User: The target is a bacterial SET domain-containing protein: MLVVKTKIKEINGKGIGLIADQEIKKGQPTWVFNSVIDIKVNKKDIPKFAKEFFETYAVDIGKDYVYLNIDNARFKNHSNNPNTKSLGLYKDNIATRDIHVGEEITIDYNEIDVNGVDFNTEN

The starting minibinder is: MGIEDMTPYQELLFLVVIALIRQAKALPKKSGAKASELADKAEEALVEELGEDAEEPKKYFAELRQ

In silico complex, binder last:
């Protein structure tokens, strides 16, 4: 669950992105796990009509399961120079620097893989 | 019917409908059209799963779209 004010917007050449709608300080939590809206989904339960939606936004967490953020957290894009990091599977995401209103909120998808967690991806 | 009374699959469909409606509303009309179409399909699937219990969820989705 996002714990900071955000909005979504089309970003030229990147698709839909997650935008800060408040000032965020370095070290501030931006995302905290919530078991109601950050859901583990069995791949067998994914309806055919929603397959592309899950391929786009769900994180593959191995074997038979994916992970889906129901809120706008699923729109967080990859950057090689991100302004947030994950502290691990189901752990907080924190700001790695100050983030100003109107800045895109990003994460390094490769750092998330180090903990055996799949990513939200936009295709 | 509340979300606590749903099966895991019904809850999945319910949450997907909400996610797609919110996505469609947060975007320009052109960019939101695909999300709106998928929300309709997800709602149709949920209504099929719930049968006679679908009335309350459908009312909630209609309100959420406003």
């Amino acid at each position: 669950m996002l714990v900071v004010k955000t909005k979504i917007k089309e970003i030229n050449g990147k698709g839909i992105g997650l935008i800060a709608d408040q000032e965020i300080k370095k070290g501030q939590p931006t995302w905290v796990f919530n078991s109601v809206i950050d859901i583990k989904v069995n791949k067998k339960d994914i309806p055919k009509f929603a397959k592309e939606f899950f391929e786009t936004y769900a994180v593959d967490i191995g074997k038979d399961y994916v992970y889906l953020n129901i809120d706008n957290a699923r729109f967080k894009n990859h950057s090689n120079n991100p302004n947030t990091k994950s502290l691990g599977l189901y752990k907080d995401n924190i700001a790695t620097r100050d983030i100003h209103v109107g800045e895109e909120i990003t994460i390094d998808y490769n750092e998330i893989d180090v903990n055996g967690v799949d990513f939200n991806t936009e295709n | 019917m509340g979300i606590e009374d749903m099966t895991p699959y019904q809850e999945l469909l319910f949450l997907v409908v909400i996610a797609l409606i919110r996505q469609a509303k947060a975007l320009p009309k052109k960019s939101g059209a695909k999300a709106s179409e998928l929300a309709d399909k997800a709602e149709e699937a949920l209504v099929e799963e719930l049968g006679e219990d679908a009335e309350e969820p459908k009312k909630y989705f209609a309100e959420l779209r406003q």

Where do they meet?

Model: The binder's first helix lies along a largely hydrophobic target surface that includes I39, V41, F53, F54 and I70, with R74 nearby. Its second helix reaches the target's F49, E10 and E52. All structures and binding outcomes here are computed predictions, not measurements.

User: What does L to Y at position 20 do?

Model: L20, in the binder's first helix, rests against target F53. The variant is predicted to bind far worse, with no reliable placement on the target. Tyrosine may be too bulky or polar here.

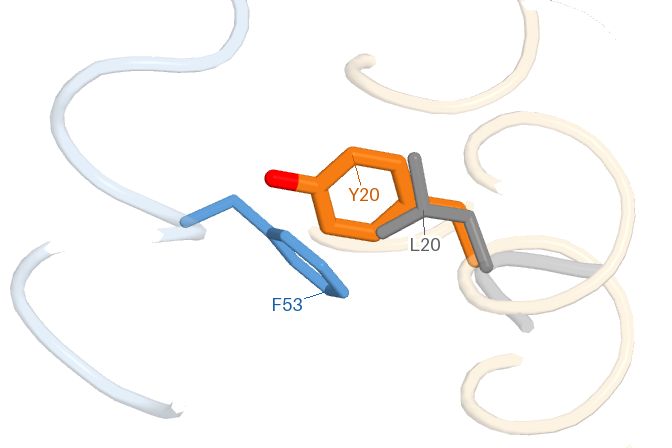
L to Y at position 20 beside target F53, with the old side chain gray, the new one orange and target residues blue. Dashes in these pictures mark polar contacts in a single prediction; some don't hold up in repeat predictions, and the text doesn't count them.

User: And L to H at position 20, with A to E at position 42?

Model: Binder L20 meets target F53, while A42 in the second helix meets target F49. Predicted binding is much worse, and the pose is uncertain. Both swaps put polar groups against aromatic rings, so either could be responsible.

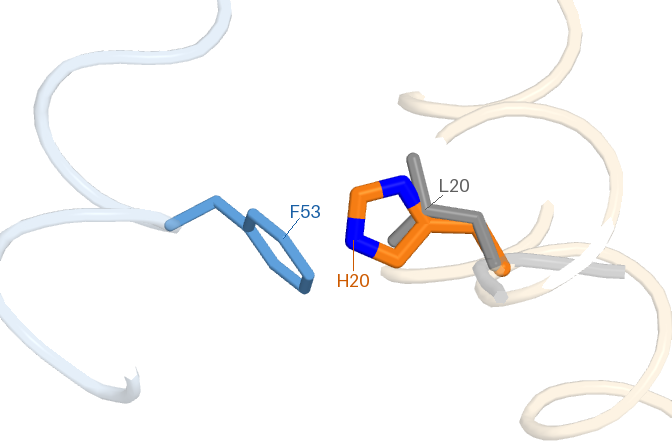
L to H at position 20 near target F53, with the variant overlaid on the earlier pose.

User: What about S to N at position 31 and K to R at position 34?

Model: In the second helix, S31 hydrogen-bonds to target E10 and K34 forms a salt bridge with target E52. This pair is predicted to bind far worse, and no dependable complex emerges. Those polar links may require a particular side-chain geometry.

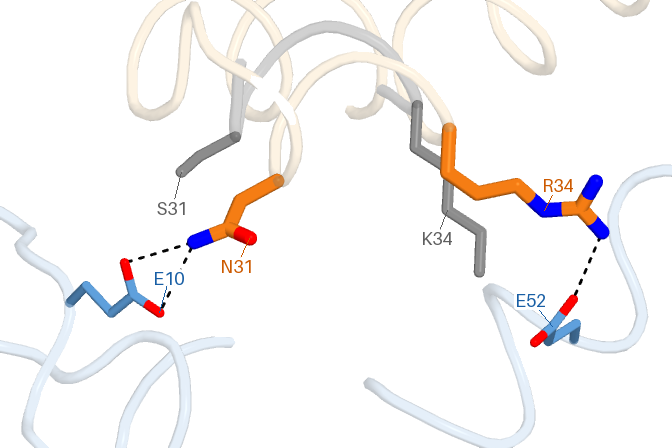
S to N at position 31 and K to R at position 34, with target E10 and E52.

User: How does K to H at position 41 fare?

Model: K41, in the second helix, lies against target F49. With histidine, the design is predicted to bind much worse and lacks a clear pose. A short ring may be unable to follow the phenylalanine as lysine's flexible chain does.

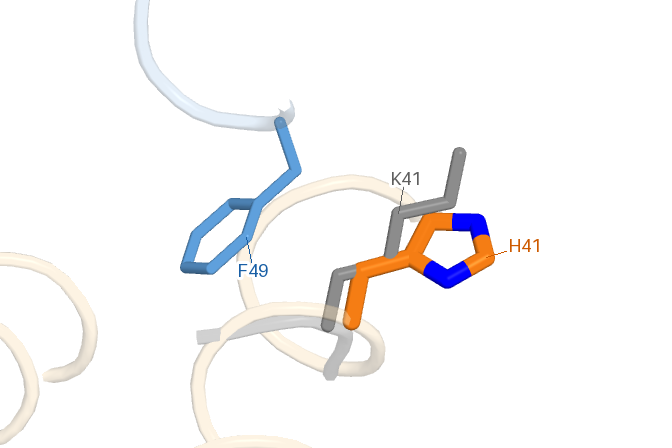
K to H at position 41 beside target F49.

User: Take L to K at position 13 with A to Y at position 26.

Model: In the first helix, L13 only grazes target P47 and F49, and A26 sits against target I8. The prediction is far worse binding, without a trustworthy pose. Either charge near a hydrophobic patch or added bulk could explain it.

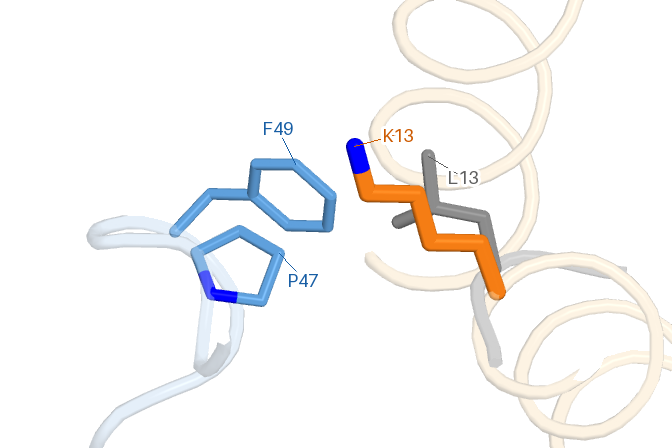
L to K at position 13 near target P47 and F49, with the variant overlaid on the earlier pose.

User: And A to Y at position 26 alone?

Model: This replaces only the small methyl group facing target I8. It too is predicted to bind far worse, with its placement unresolved. Tyrosine alone is enough, probably through crowding, so the effect of binder K13 remains unknown.

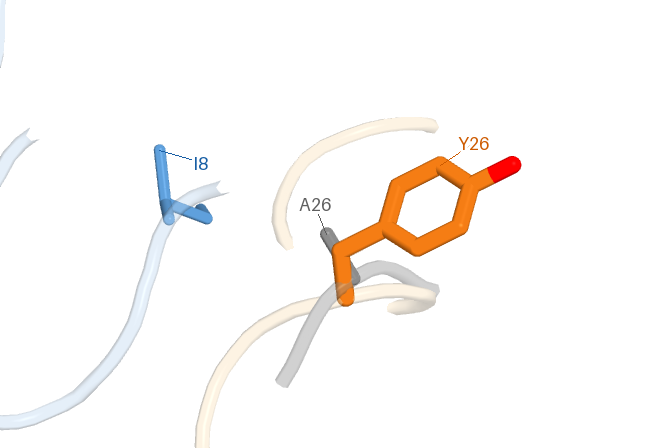
A to Y at position 26 near target I8, with the variant overlaid on the earlier pose.

User: What about L to M at position 15 plus A to W at position 19?

Model: On the first helix, L15 contacts target I39 and I70, and A19 makes a backbone hydrogen bond with target R74. The variant is predicted to bind much worse, and its contacts cannot be reliably assigned. Tryptophan plausibly overfills alanine's space, though methionine may contribute.

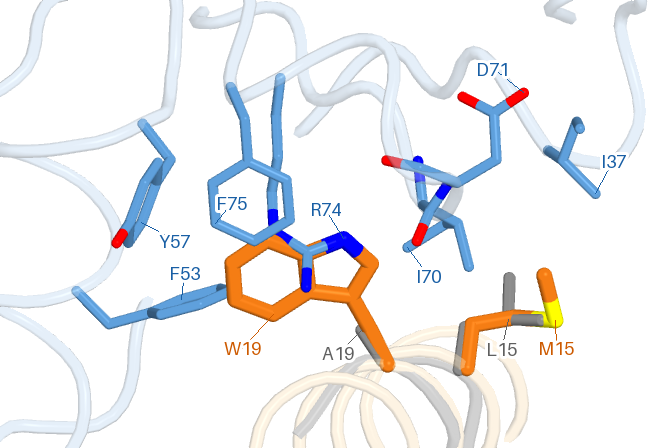
L to M at position 15 and A to W at position 19, overlaid on the earlier pose, among target residues including F53, Y57, I70 and R74.

User: What does Q to E at position 23 do?

Model: Q23, in the first helix, hydrogen-bonds to target Y57 and R74 and leans on F75. Glutamate is predicted to bind far better, making this the best design so far. E23 gives up the Y57 bond, keeps the F75 contact and forms a salt bridge with R74. The likely advantage is a complementary charge on a side chain of nearly the same shape.

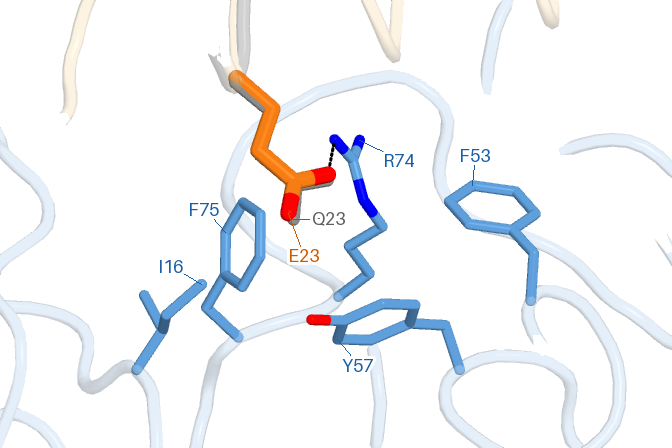
Q to E at position 23, with target I16, F53, Y57, R74 and F75.

User: Keeping E23, what about L to I at position 13 and L to Y at position 20?

Model: Binder L13 brushes target P47 and F49, and L20 meets target F53. Against the best design so far, predicted binding is far worse, with no convincing pose. Y20 is the likelier cause, given its earlier result alone.

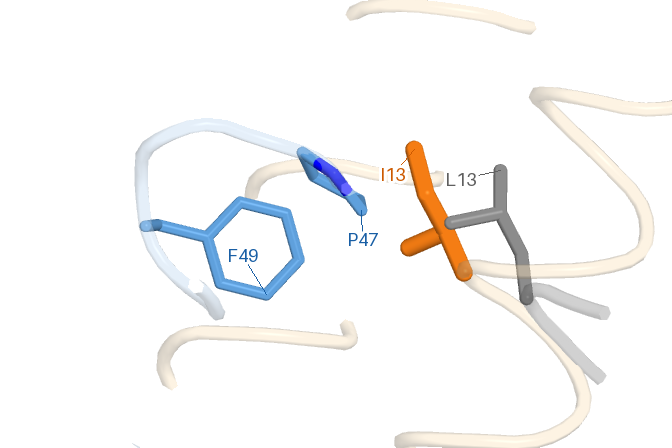
L to I at position 13 near target P47 and F49.

User: And L to Q at position 12 with L to G at position 13?

Model: First-helix L12 contacts target V41 and D45, while L13 skims target P47 and F49. This variant is predicted to bind much worse and cannot be placed reliably. Glutamine may weaken hydrophobic packing, and glycine may loosen the helix.

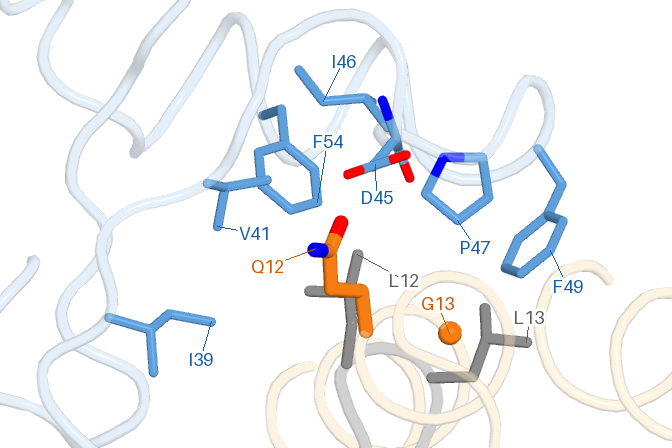
L to Q at position 12 and L to G at position 13, with target residues including V41, D45, P47 and F49.

User: How about K to R at position 34 by itself?

Model: Binder K34 pairs with target E52. Arginine is predicted to bind far worse, leaving the pose in doubt. Since the charge is unchanged, lysine's size or shape seems to matter.

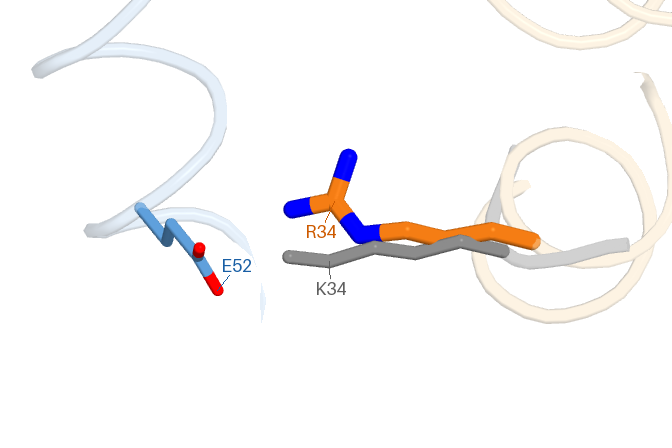
K to R at position 34 beside target E52.

User: What happens with I to E at position 3?

Model: I3, in the binder's opening loop, has no lasting contact with the target. The variant is predicted to bind much worse. E3 makes none either, so the contacts do not explain this.

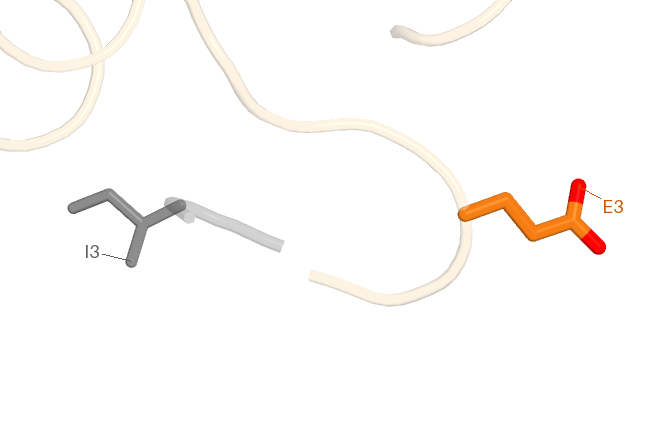
I to E at position 3, with the old binder overlaid on the new pose and no target residue nearby.

User: What about L to V at position 12 and A to L at position 42?

Model: Binder L12 touches target V41 and D45, and A42 touches target F49. Together the swaps are predicted to bind better, and both join E23 in the best design so far. V12 meets target V41, P47 and F54, while L42 covers target F49 and A50. Binder L13 settles against target P47 and binder V16 gains target F53, but binder K41 and A45 leave F49. The helices may seat more snugly on the hydrophobic surface, though neither swap can be credited alone.

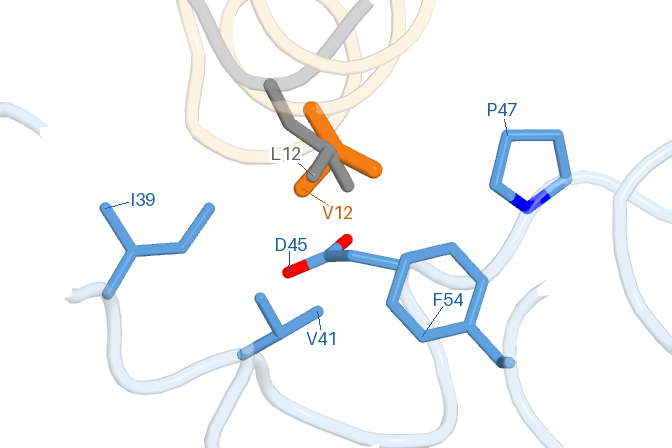
L to V at position 12, with target I39, V41, D45, P47 and F54.

User: And E to G at position 56?

Model: E56, in the binder's third helix, has no persistent target partner. With glycine the design is predicted to bind better, so this swap is carried forward too. G56 also lacks a partner, leaving the gain unexplained by contacts.

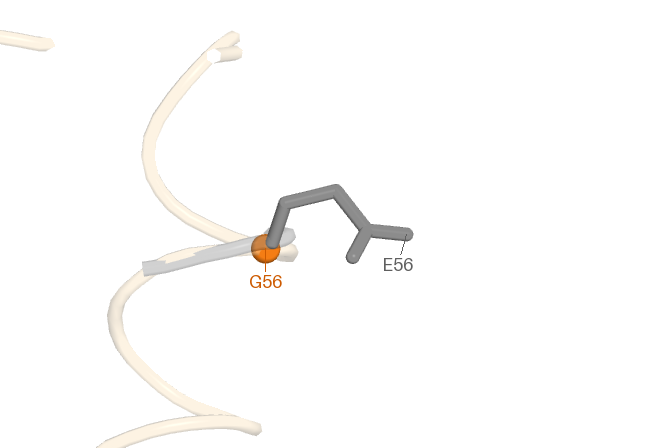
E to G at position 56, with no target residue close enough to show.

User: How does L to Y at position 15 fare?

Model: Binder L15 nestles against target I39 and I70. Predicted binding is far worse than for the best design so far. Y15 reaches the same residues, so the contacts alone give no reason. Perhaps a larger ring with a hydroxyl fits these isoleucines poorly.

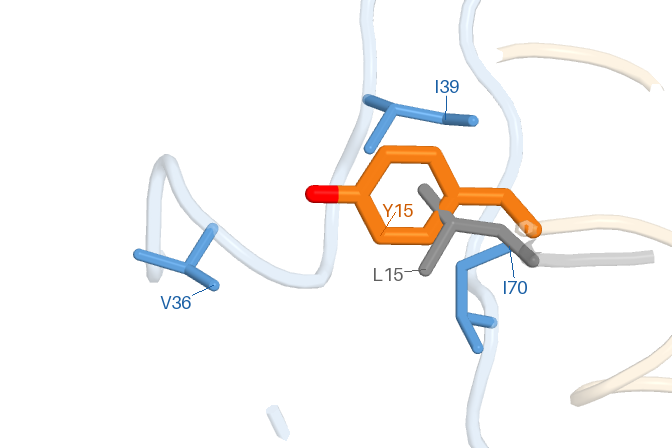
L to Y at position 15, with target V36, I39 and I70.

User: What about G to K at position 2 with F to Y at position 14?

Model: Neither G2 in the opening loop nor F14 in the first helix consistently touches the target. The variant is predicted to bind about as well, and is not kept. Both new residues stay off the interface, while binder L42 shifts from target F49 to P47.

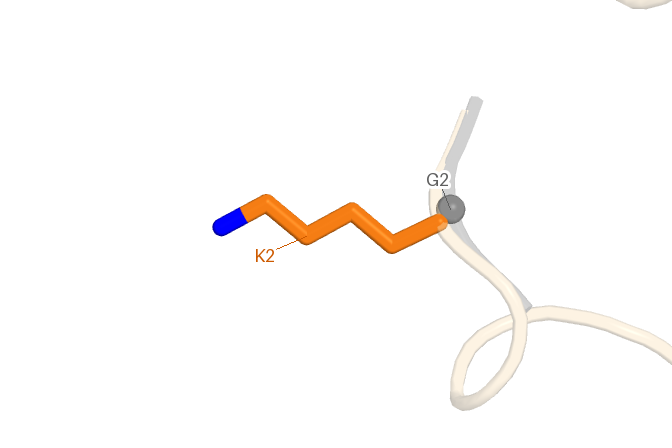
G to K at position 2, with no target residue nearby.

User: Which design comes out best overall?

Model: It carries V12, E23, L42 and G56, and is predicted to bind far better than the start, with a confidently modelled interface: MGIEDMTPYQEVLFLVVIALIREAKALPKKSGAKASELADKLEEALVEELGEDAEGPKKYFAELRQ

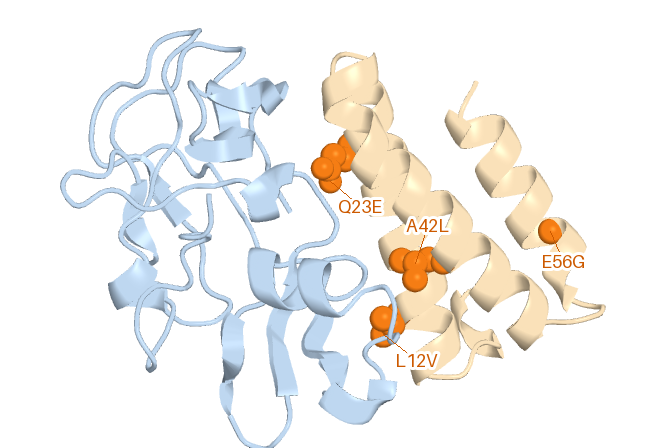
The whole final complex, with the target pale blue, the binder pale orange and side chains that differ from the start as orange spheres.

User: What does this target want from a binder?

Model: The predictions favor glutamate at binder position 23, opposite target R74, amid aliphatic side chains. V12, L15, V16 and L20 cover the target's V41, I39, I70, F54 and F53, while L38 and L42 meet its F49. V12 and L42 are supported only as a pair. Small residues appear to suit positions 19 and 26, and the model retains binder L27 against target I8 and I16, and binder S31 bonded to target E10.

The predictions disfavor tyrosine at 15, 20 or 26, arginine at 34, histidine at 41 and glutamate at 3. Polar residues on the hydrophobic face also look risky, though that evidence comes from combined swaps.